User: The target is liver-type fatty acid-binding protein: MAFAGRWEVESQEGYDEFCKGIGIPADVIEKGRDFKMITEVTQNGDDFTWTQVYPTLKVSNKFTIGKESDMETIGGKKFKATVNMEGGKMTVSFPNYFQTNEISGGKLIEVSKLTEAKVSKKI

The starting binder is this nanobody: EVQLVESGGGLVQPGRSLTLSCAASGFISRFHVVGWYRQAPGKQRELVAAIYGRVTYYADSVKGRFTISRDNAKNSIYLQMNSLRPEDTALYYCAAFEYYYGLGYWGQGTQVTVSS

Predicted structure:
């Protein structure tokens, strides 16, 4: 149940590069950084519900460790992925994308090609 | 997946105004960044205006003349374009971006032509 809970973002490593890539100048990226993103995780054994919470709606993906699951991006693109667990570290892999999630120091740490590191505190 | 459809483009005289609209087929509030881009013939596409979080951005070339807004209840994004100039002539695109997977969602564009 280590992942279960509500997690609020406190830092993001790859956010600046994302913003620059879409054309937002460096000096204005900082002004928009102070936002509150919540991740809600429920866990029952190997079964997970992983929810990204936005002001007016939630986007949820359900998956079972080791089994191919149907996934949906925030923008509604559908894809299939298998989530695996190795030593308490969650891994997701599909073509041209890799992500890991782990609990370290009581914080949820999500690392991906884009985000590099997204650190969230439990609330 | 979310679909974005622009409207409101047209031919107008210099000094006039236009309002561009972008209708989304799903909740636009899920996107941290929404914006308007434009591409003139022979030029690279450029960001014109964006809303990210609670902050707005405007390119220097349009600052003071253009206003971006978002209506979450109508799932729409707007670009109010005042004091139009010939150099504003371009195909204008609405875009939304999700950070988690680094994906962009784009409309087909609406043509704005500013000419005498």
């Amino acid at each position: 149940m280590a992942f279960a809970g509500r997690w609020e973002v406190e830092s993001q490593e790859g956010y600046d590069e994302f913003c620059k890539g879409i054309g937002i100048p460096a000096d204005v990226i900082e002004k928009g950084r102070d936002f509150k993103m919540i991740t809600e995780v429920t866990q029952n054994g190997d079964d997970f519900t992983w929810t990204q919470v936005y002001p007016t709606l939630k986007v949820s993906n359900k998956f079972t460790i080791g089994k191919e699951s149907d996934m949906e991006t925030i923008g509604g693109k559908k894809f299939k992925a298998t989530v695996n667990m190795e030593g308490g570290k969650m891994t997701v892999s599909f073509p041209n994308y890799f992500q890991t999630n782990e609990i370290s120091g009581g914080k949820l740490i999500e690392v991906s090609k884009l985000t590099e590191a997204k650190v969230s505190k439990k609330i | 997946e979310v679909q974005l459809v622009e409207s409101g483009g047209g031919l107008v005289q210099p000094g006039r105004s236009l309002t561009l609209s972008c209708a989304a087929s799903g909740f636009i509030s899920r996107f941290h960044v929404v914006g308007w881009y434009r591409q003139a013939p022979g030029k690279q596409r450029e960001l014109v205006a964006a809303i990210y979080g609670r902050v707005t951005y405007y390119a220097d070339s349009v600052k003071g003349r253009f206003t971006i807004s978002r209506d979450n209840a109508k799932n729409s994004i707007y670009l109010q374009m005042n004091s139009l100039r010939p150099e504003d002539t371009a195909l204008y695109y609405c875009a939304a971006f999700e950070y988690y997977y680094g994906l962009g969602y784009w409309g087909q564009g609406t043509q704005v032509t500013v000419s005498s």

Expert: Every structure and outcome here is a computational prediction, with nothing measured in a lab.

User: Numbering each chain sequentially, the first round changes binder Tyr52 to Val and Tyr57 to Gly, in CDR2. Tyr52 touches target Ile24, Val28 and Gly32 and hydrogen-bonds to Val28's backbone; Tyr57 meets target Pro25. Rate the pair: helps, hurts, or neutral?

Expert: Helps, in the prediction, so this becomes the working design. Val52 keeps the packing without the hydrogen bond, Gly57 only grazes the target, and binder Val55 reaches target Val28. Smaller residues may fit this helix better, though neither substitution earns separate credit.

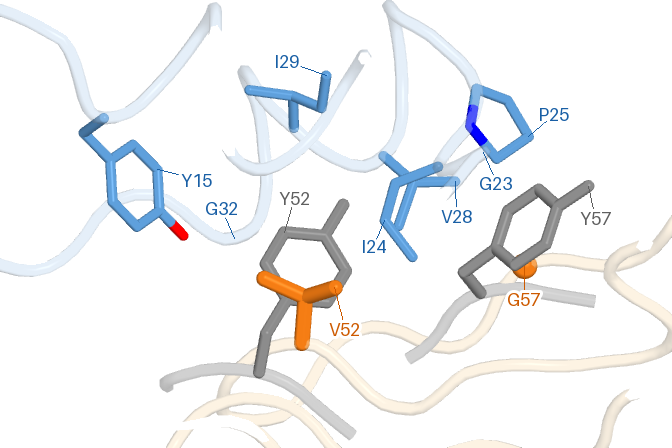
Tyr52 to Val and Tyr57 to Gly (old gray, new orange) beside target Ile24, Pro25 and Val28 (blue). These views use one predicted model apiece and draw its polar contacts as dashes; the description keeps to bonds found in a majority of the models.

User: In CDR3, Tyr99 touches target Gln12, Tyr15, Phe18 and Glu116, while Tyr100 hydrogen-bonds to target Gln99 and Glu110. Say whether Tyr99 to Pro with Tyr100 to Arg raises binding.

Expert: It doesn't; it lowers predicted binding. The binder shifts, and Arg100 moves toward target Met37 and Tyr54, losing both bonds. Either substitution could be responsible, and neither is kept.

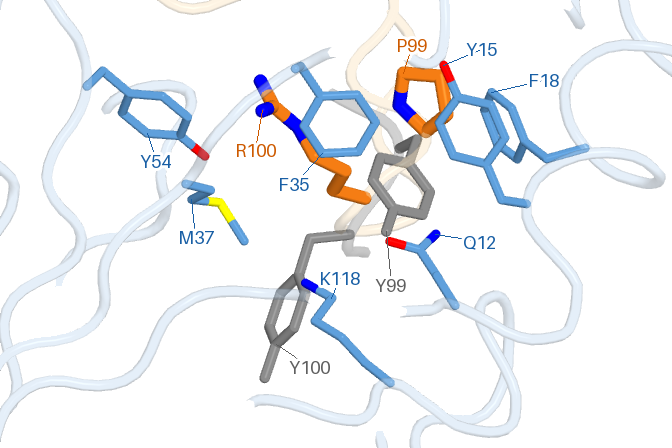
Tyr99 to Pro and Tyr100 to Arg near target Tyr15, Met37 and Tyr54.

User: Does Tyr58 to Met with Tyr99 to Leu push affinity up or down? Binder Tyr58 only brushes target Pro25.

Expert: Neither direction, the prediction suggests, so the working design stands. Met58 has no lasting contact, while Leu99 still covers target Tyr15 and Phe18, which may be enough.

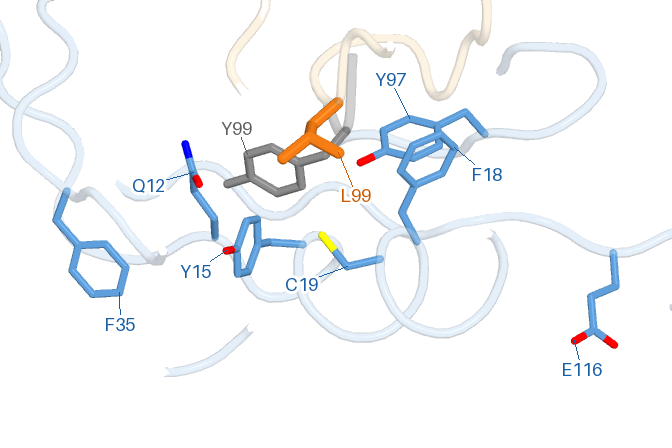
Tyr99 to Leu beside target Tyr15 and Phe18.

User: How do you rate Tyr99 to Trp, against those same target rings?

Expert: Neutral as modelled, and not adopted. Trp99 retains both and adds target Phe35, but the extra surface apparently offers little.

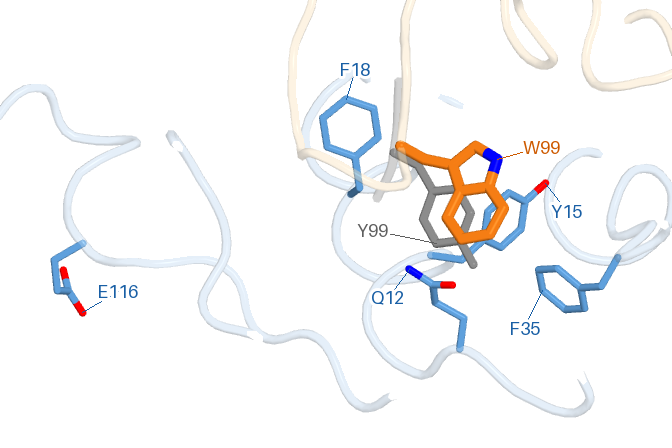
Tyr99 to Trp beside target Tyr15, Phe18 and Phe35.

User: Binder Val52 rests against target Ile24, Val28 and Gly32. Does Val52 to Thr with Tyr99 to Trp raise binding?

Expert: No, predicted binding falls. Thr52 hydrogen-bonds to target Val28's backbone but leaves Ile24 and Gly32. Since Trp99 alone is neutral, the likely cost is a hydroxyl replacing a methyl on a greasy patch.

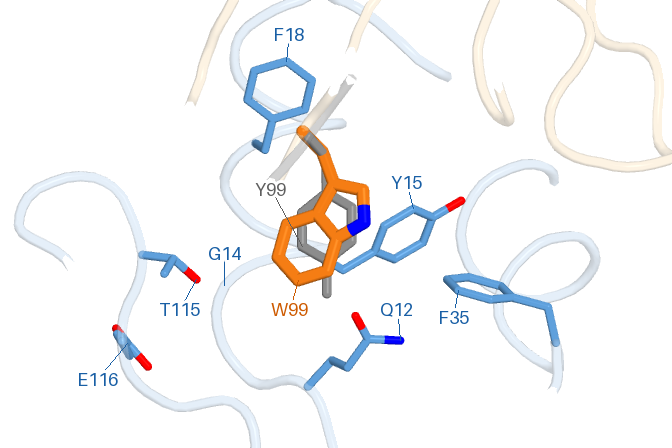
Tyr99 to Trp near target Gly14, Tyr15 and Phe18.

User: Which way does affinity go with Val52 to Ile on that patch, plus Ser29 to Thr in CDR1, where serine skims target Thr56?

Expert: Neither way, as computed, so both are dropped. Thr29 remains peripheral, and Ile52 holds valine's contacts, consistent with a preference for branched hydrocarbon there.

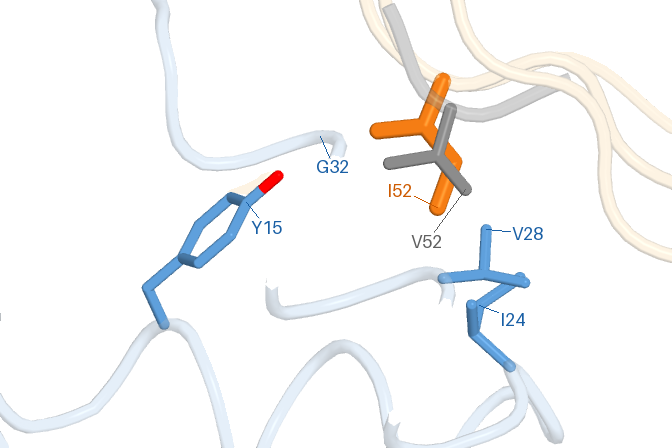
Val52 to Ile against target Ile24, Val28 and Gly32.

User: Rate His32 to Val with Gly57 to Tyr. Binder His32 hydrogen-bonds to target Tyr15 and Gly32's backbone; Gly57 hardly reaches target Val28.

Expert: The pair is predicted to hurt. Val32 disengages, Tyr57 meets target Pro25 and Val28, and the binder repositions. Restored bulk at 57 might cause that, but the effects aren't separated.

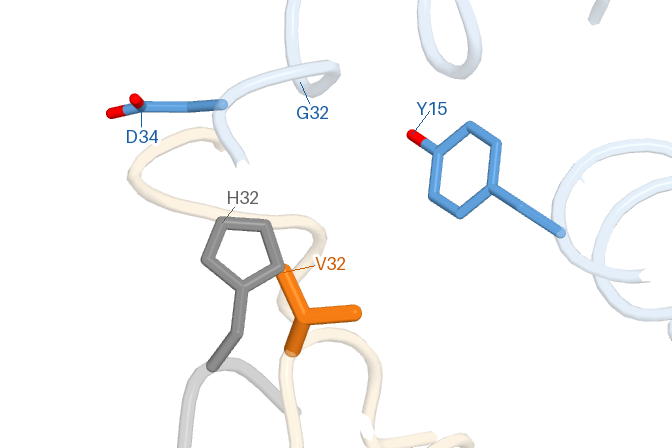
His32 to Val near target Tyr15, Gly32 and Asp34.

User: Say whether binding rises with Tyr58 to Phe, near target Pro25, and Tyr99 to Glu, on target Tyr15 and Phe18.

Expert: It doesn't; computed binding is flat, and neither stays. Phe58 remains marginal. Glu99 still touches both rings, perhaps through the carbon stem of its side chain.

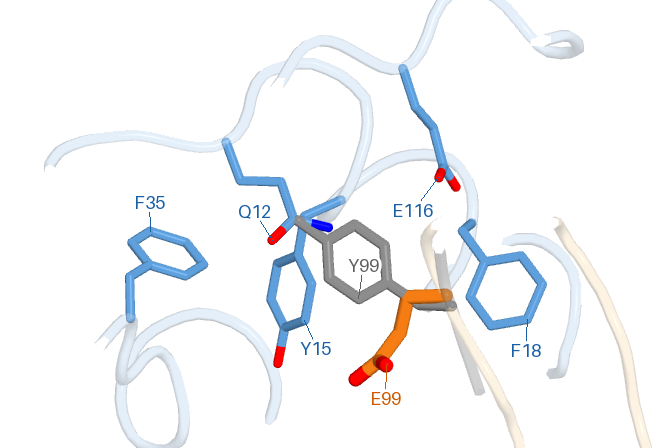
Tyr99 to Glu beside target Tyr15 and Phe18.

User: CDR3's Glu98 lies against target Ile74 and hydrogen-bonds to Thr73 and Gly75's backbone. Does Glu98 to Gln move affinity up or down?

Expert: Down, in the prediction. Gln98 leaves that turn and merely brushes target Gln12 and Met37. The turn probably suits a carboxylate, whose oxygens both accept hydrogen bonds, better than an amide.

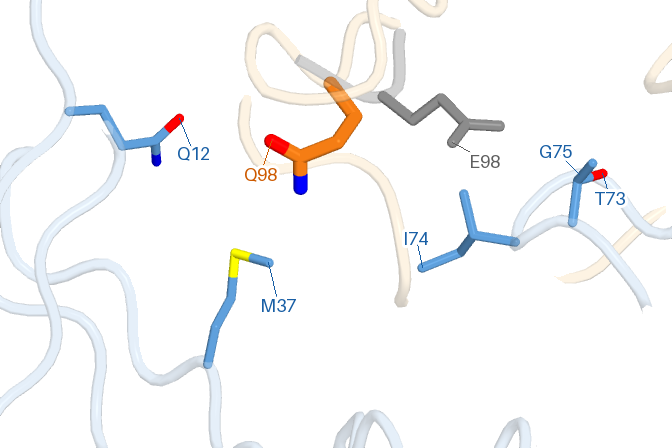
Glu98 to Gln with target Thr73, Ile74 and Gly75.

User: Binder Arg30 touches target Leu57 and Ile74, and binder Tyr101 touches target Thr73 and Tyr97. Does Arg30 to Lys with Tyr101 to His help or hurt?

Expert: It hurts predicted binding. Lys30 reproduces arginine's contacts, whereas His101 loses target Tyr97. That points toward the smaller ring, without isolating it.

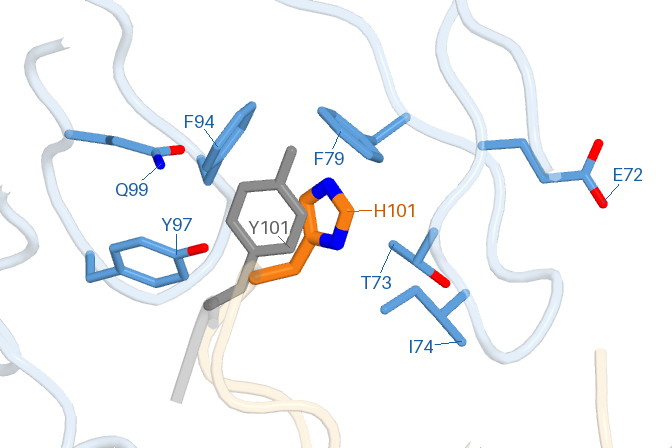
Tyr101 to His near target Thr73, Phe79 and Tyr97.

User: Does Tyr99 to Phe, removing a hydroxyl near target Gln12, Tyr15 and Phe18, raise binding?

Expert: No, expected binding is level, and Tyr99 stays. Phe99 keeps those neighbors, so the hydroxyl looks dispensable.

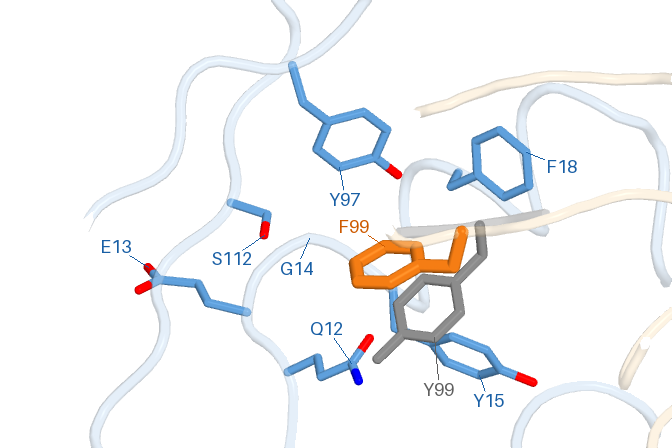
Tyr99 to Phe beside target Gln12, Tyr15 and Phe18.

User: Rate His32 to Ala, at the CDR1 residue bonded to target Tyr15 and Gly32.

Expert: Neutral by prediction, and not retained. Ala32 makes no stable contact, so histidine's bonds seem to add little. Their loss alone probably doesn't explain the earlier decline with Val32 and Tyr57.

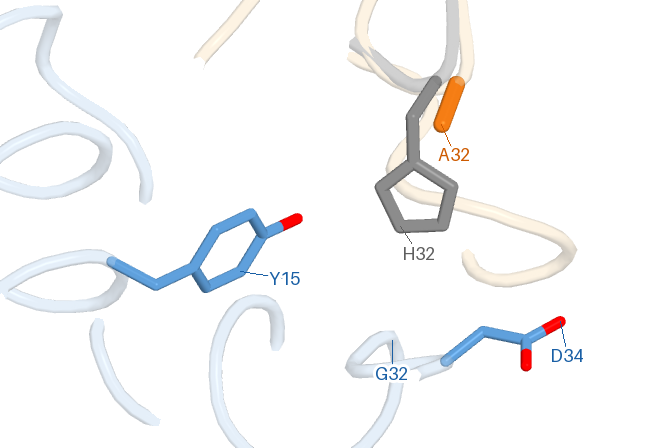
His32 to Ala near target Tyr15 and Gly32.

User: I'd welcome your opinion on Ser29 to Leu, near target Thr56, with Val52 to Lys, on target Ile24, Val28 and Gly32. Up or down?

Expert: Predicted affinity goes far down. The binder shifts, Leu29 finds no steady partner, and Lys52 retains only target Gly32. A charge on the hydrophobic patch is a plausible cause, though Leu29 may contribute.

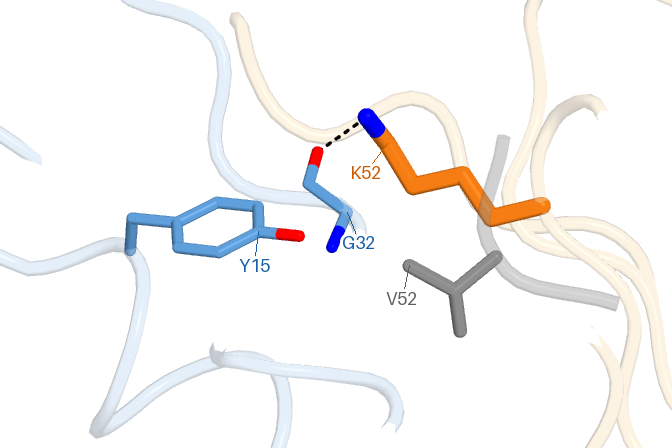
Val52 to Lys near target Tyr15 and Gly32, with the old binder overlaid on the new pose.

User: CDR3's Gly102 lightly touches target Phe18. Say whether Gly102 to Pro raises binding.

Expert: It doesn't; modelled binding drops sharply. Pro102 settles on Phe18, while binder Tyr99 loses target Gln12, Tyr15 and Phe18. Proline's ring likely prevents a loop shape that glycine allows.

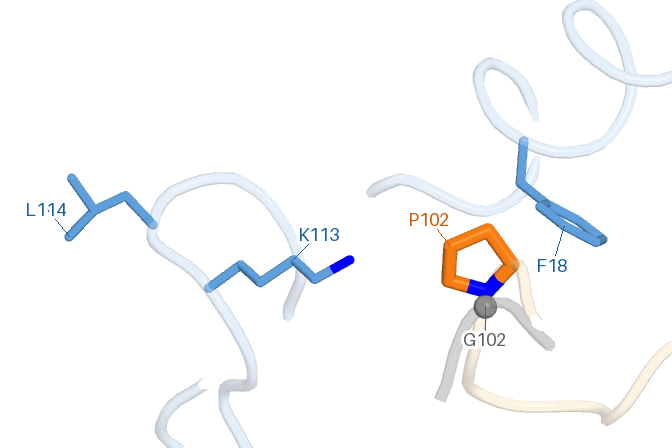
Gly102 to Pro near target Phe18, Lys113 and Leu114.

User: Binder Leu103 sits against target Thr73 and Lys77. Rate Leu103 to Met: helps, hurts, or neutral?

Expert: Helps, as computed, and Met103 joins the working design. It keeps both contacts, while binder Tyr99 gains target Tyr97 and binder Tyr101 gains target Ile74. An unbranched, flexible side chain may let CDR3 seat more closely.

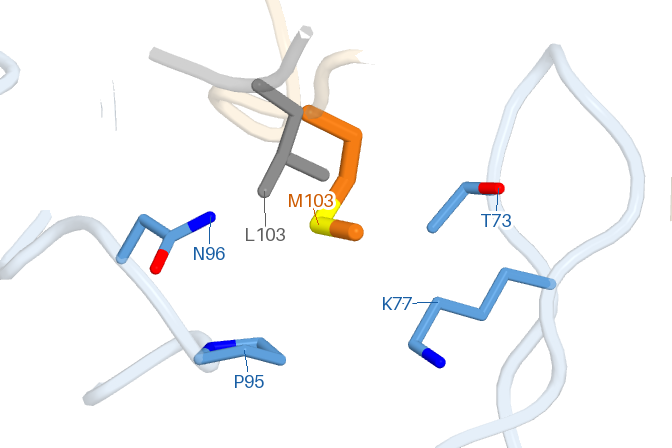
Leu103 to Met beside target Thr73 and Lys77.

User: Binder Tyr99 now touches target Gln12, Gly14, Tyr15, Phe18 and Tyr97, with hydrogen bonds to Tyr97 and Glu13's backbone. Does Tyr99 to Pro raise binding?

Expert: No, it greatly lowers predicted binding. Pro99 still meets target Tyr15 and Phe18, but the binder moves and its Glu98 loses target Thr73. Given the side chains tolerated earlier, backbone restriction is the likely problem.

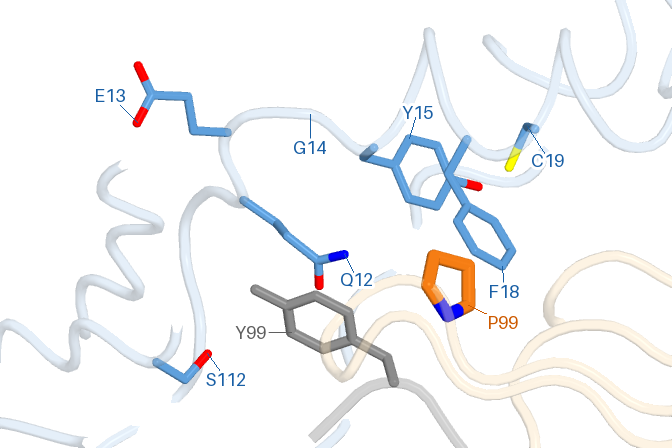
Tyr99 to Pro near target Gln12, Tyr15 and Phe18.

User: Up or down for Arg30 to Trp with Tyr100 to Asn? Arg30 bonds to target Ile74's backbone; Tyr100 now bonds to target Trp50 and Gln99 and touches Gln52 and Glu110.

Expert: Down, by prediction. Trp30 keeps its packing but lacks the hydrogen bond, and the shorter Asn100 bonds instead to target Tyr54 and Lys118. Either change could matter.

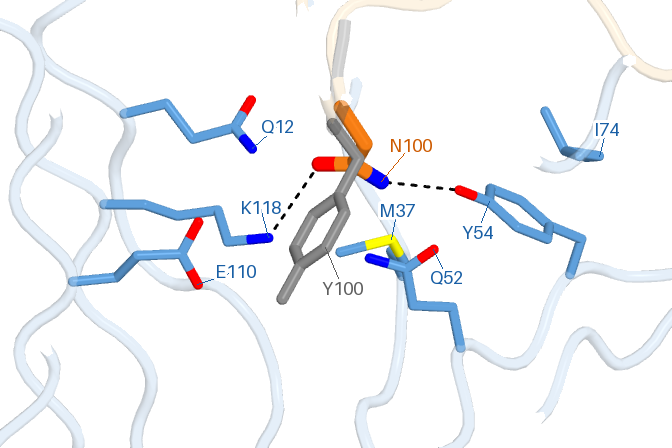
Tyr100 to Asn near target Met37, Tyr54 and Lys118.

User: Rate Tyr100 to Arg alone, starting from those same contacts on the target's strands.

Expert: It hurts predicted binding badly. Arg100 forms a salt bridge with target Glu110 but loses the bonds to Trp50 and Gln99. Charge pairing apparently cannot replace tyrosine's shape and hydrogen bonding.

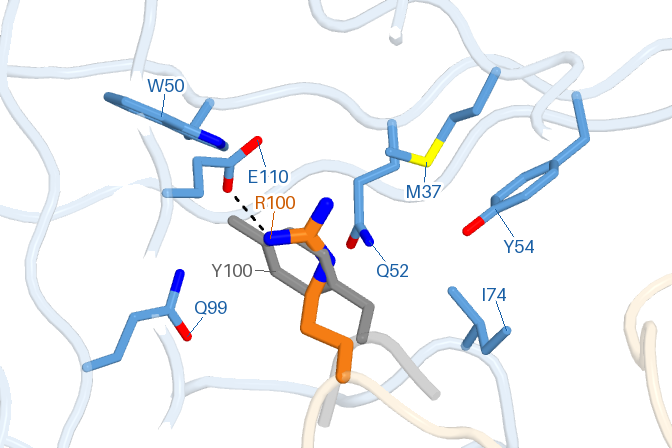
Tyr100 to Arg among target Trp50, Gln99 and Glu110.

User: Binder Tyr101 hydrogen-bonds to target Asn61 and touches Thr73, Ile74, Phe79 and Phe94. Does Tyr101 to Phe raise binding?

Expert: It doesn't; computed binding falls steeply. Phe101 keeps only target Thr73, suggesting that the hydroxyl holds the ring in position for its other contacts.

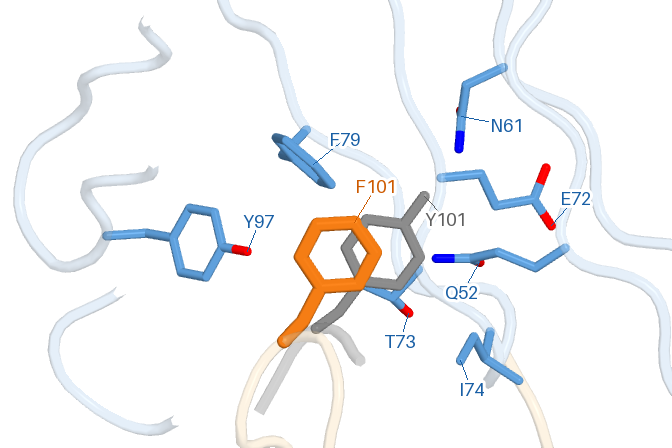
Tyr101 to Phe near target Asn61, Thr73 and Phe79.

User: Which design is best overall?

Expert: The working design with Val52, Gly57 and Met103 is predicted to be far better than the start, with moderate confidence in its interface: EVQLVESGGGLVQPGRSLTLSCAASGFISRFHVVGWYRQAPGKQRELVAAIVGRVTGYADSVKGRFTISRDNAKNSIYLQMNSLRPEDTALYYCAAFEYYYGMGYWGQGTQVTVSS

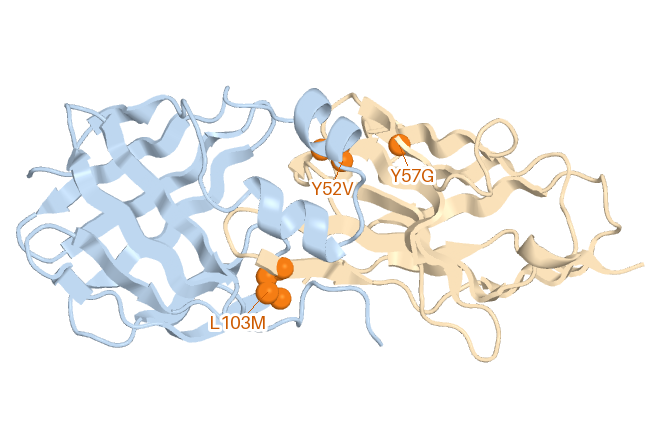
The final complex, with the target pale blue, the binder pale orange and changed side chains as orange spheres.

User: What does this target want from a binder?

Expert: The predictions favor an interface carried by CDR3: Glu98 bonding to the target's Thr73 to Gly75 turn, Tyr100 and Tyr101 offering rings and hydroxyls to its strands, glycine at 102 and flexible methionine at 103. In CDR2, they favor Val or Ile at 52 against target Ile24 and Val28, alongside Gly57.

Binder position 99 accepts varied side chains that cover target Tyr15 and Phe18, and position 32 tolerates alanine. The predictions argue against proline at 99 or 102, glutamine at 98, arginine at 100, phenylalanine at 101 and, less directly, polar or charged residues at 52.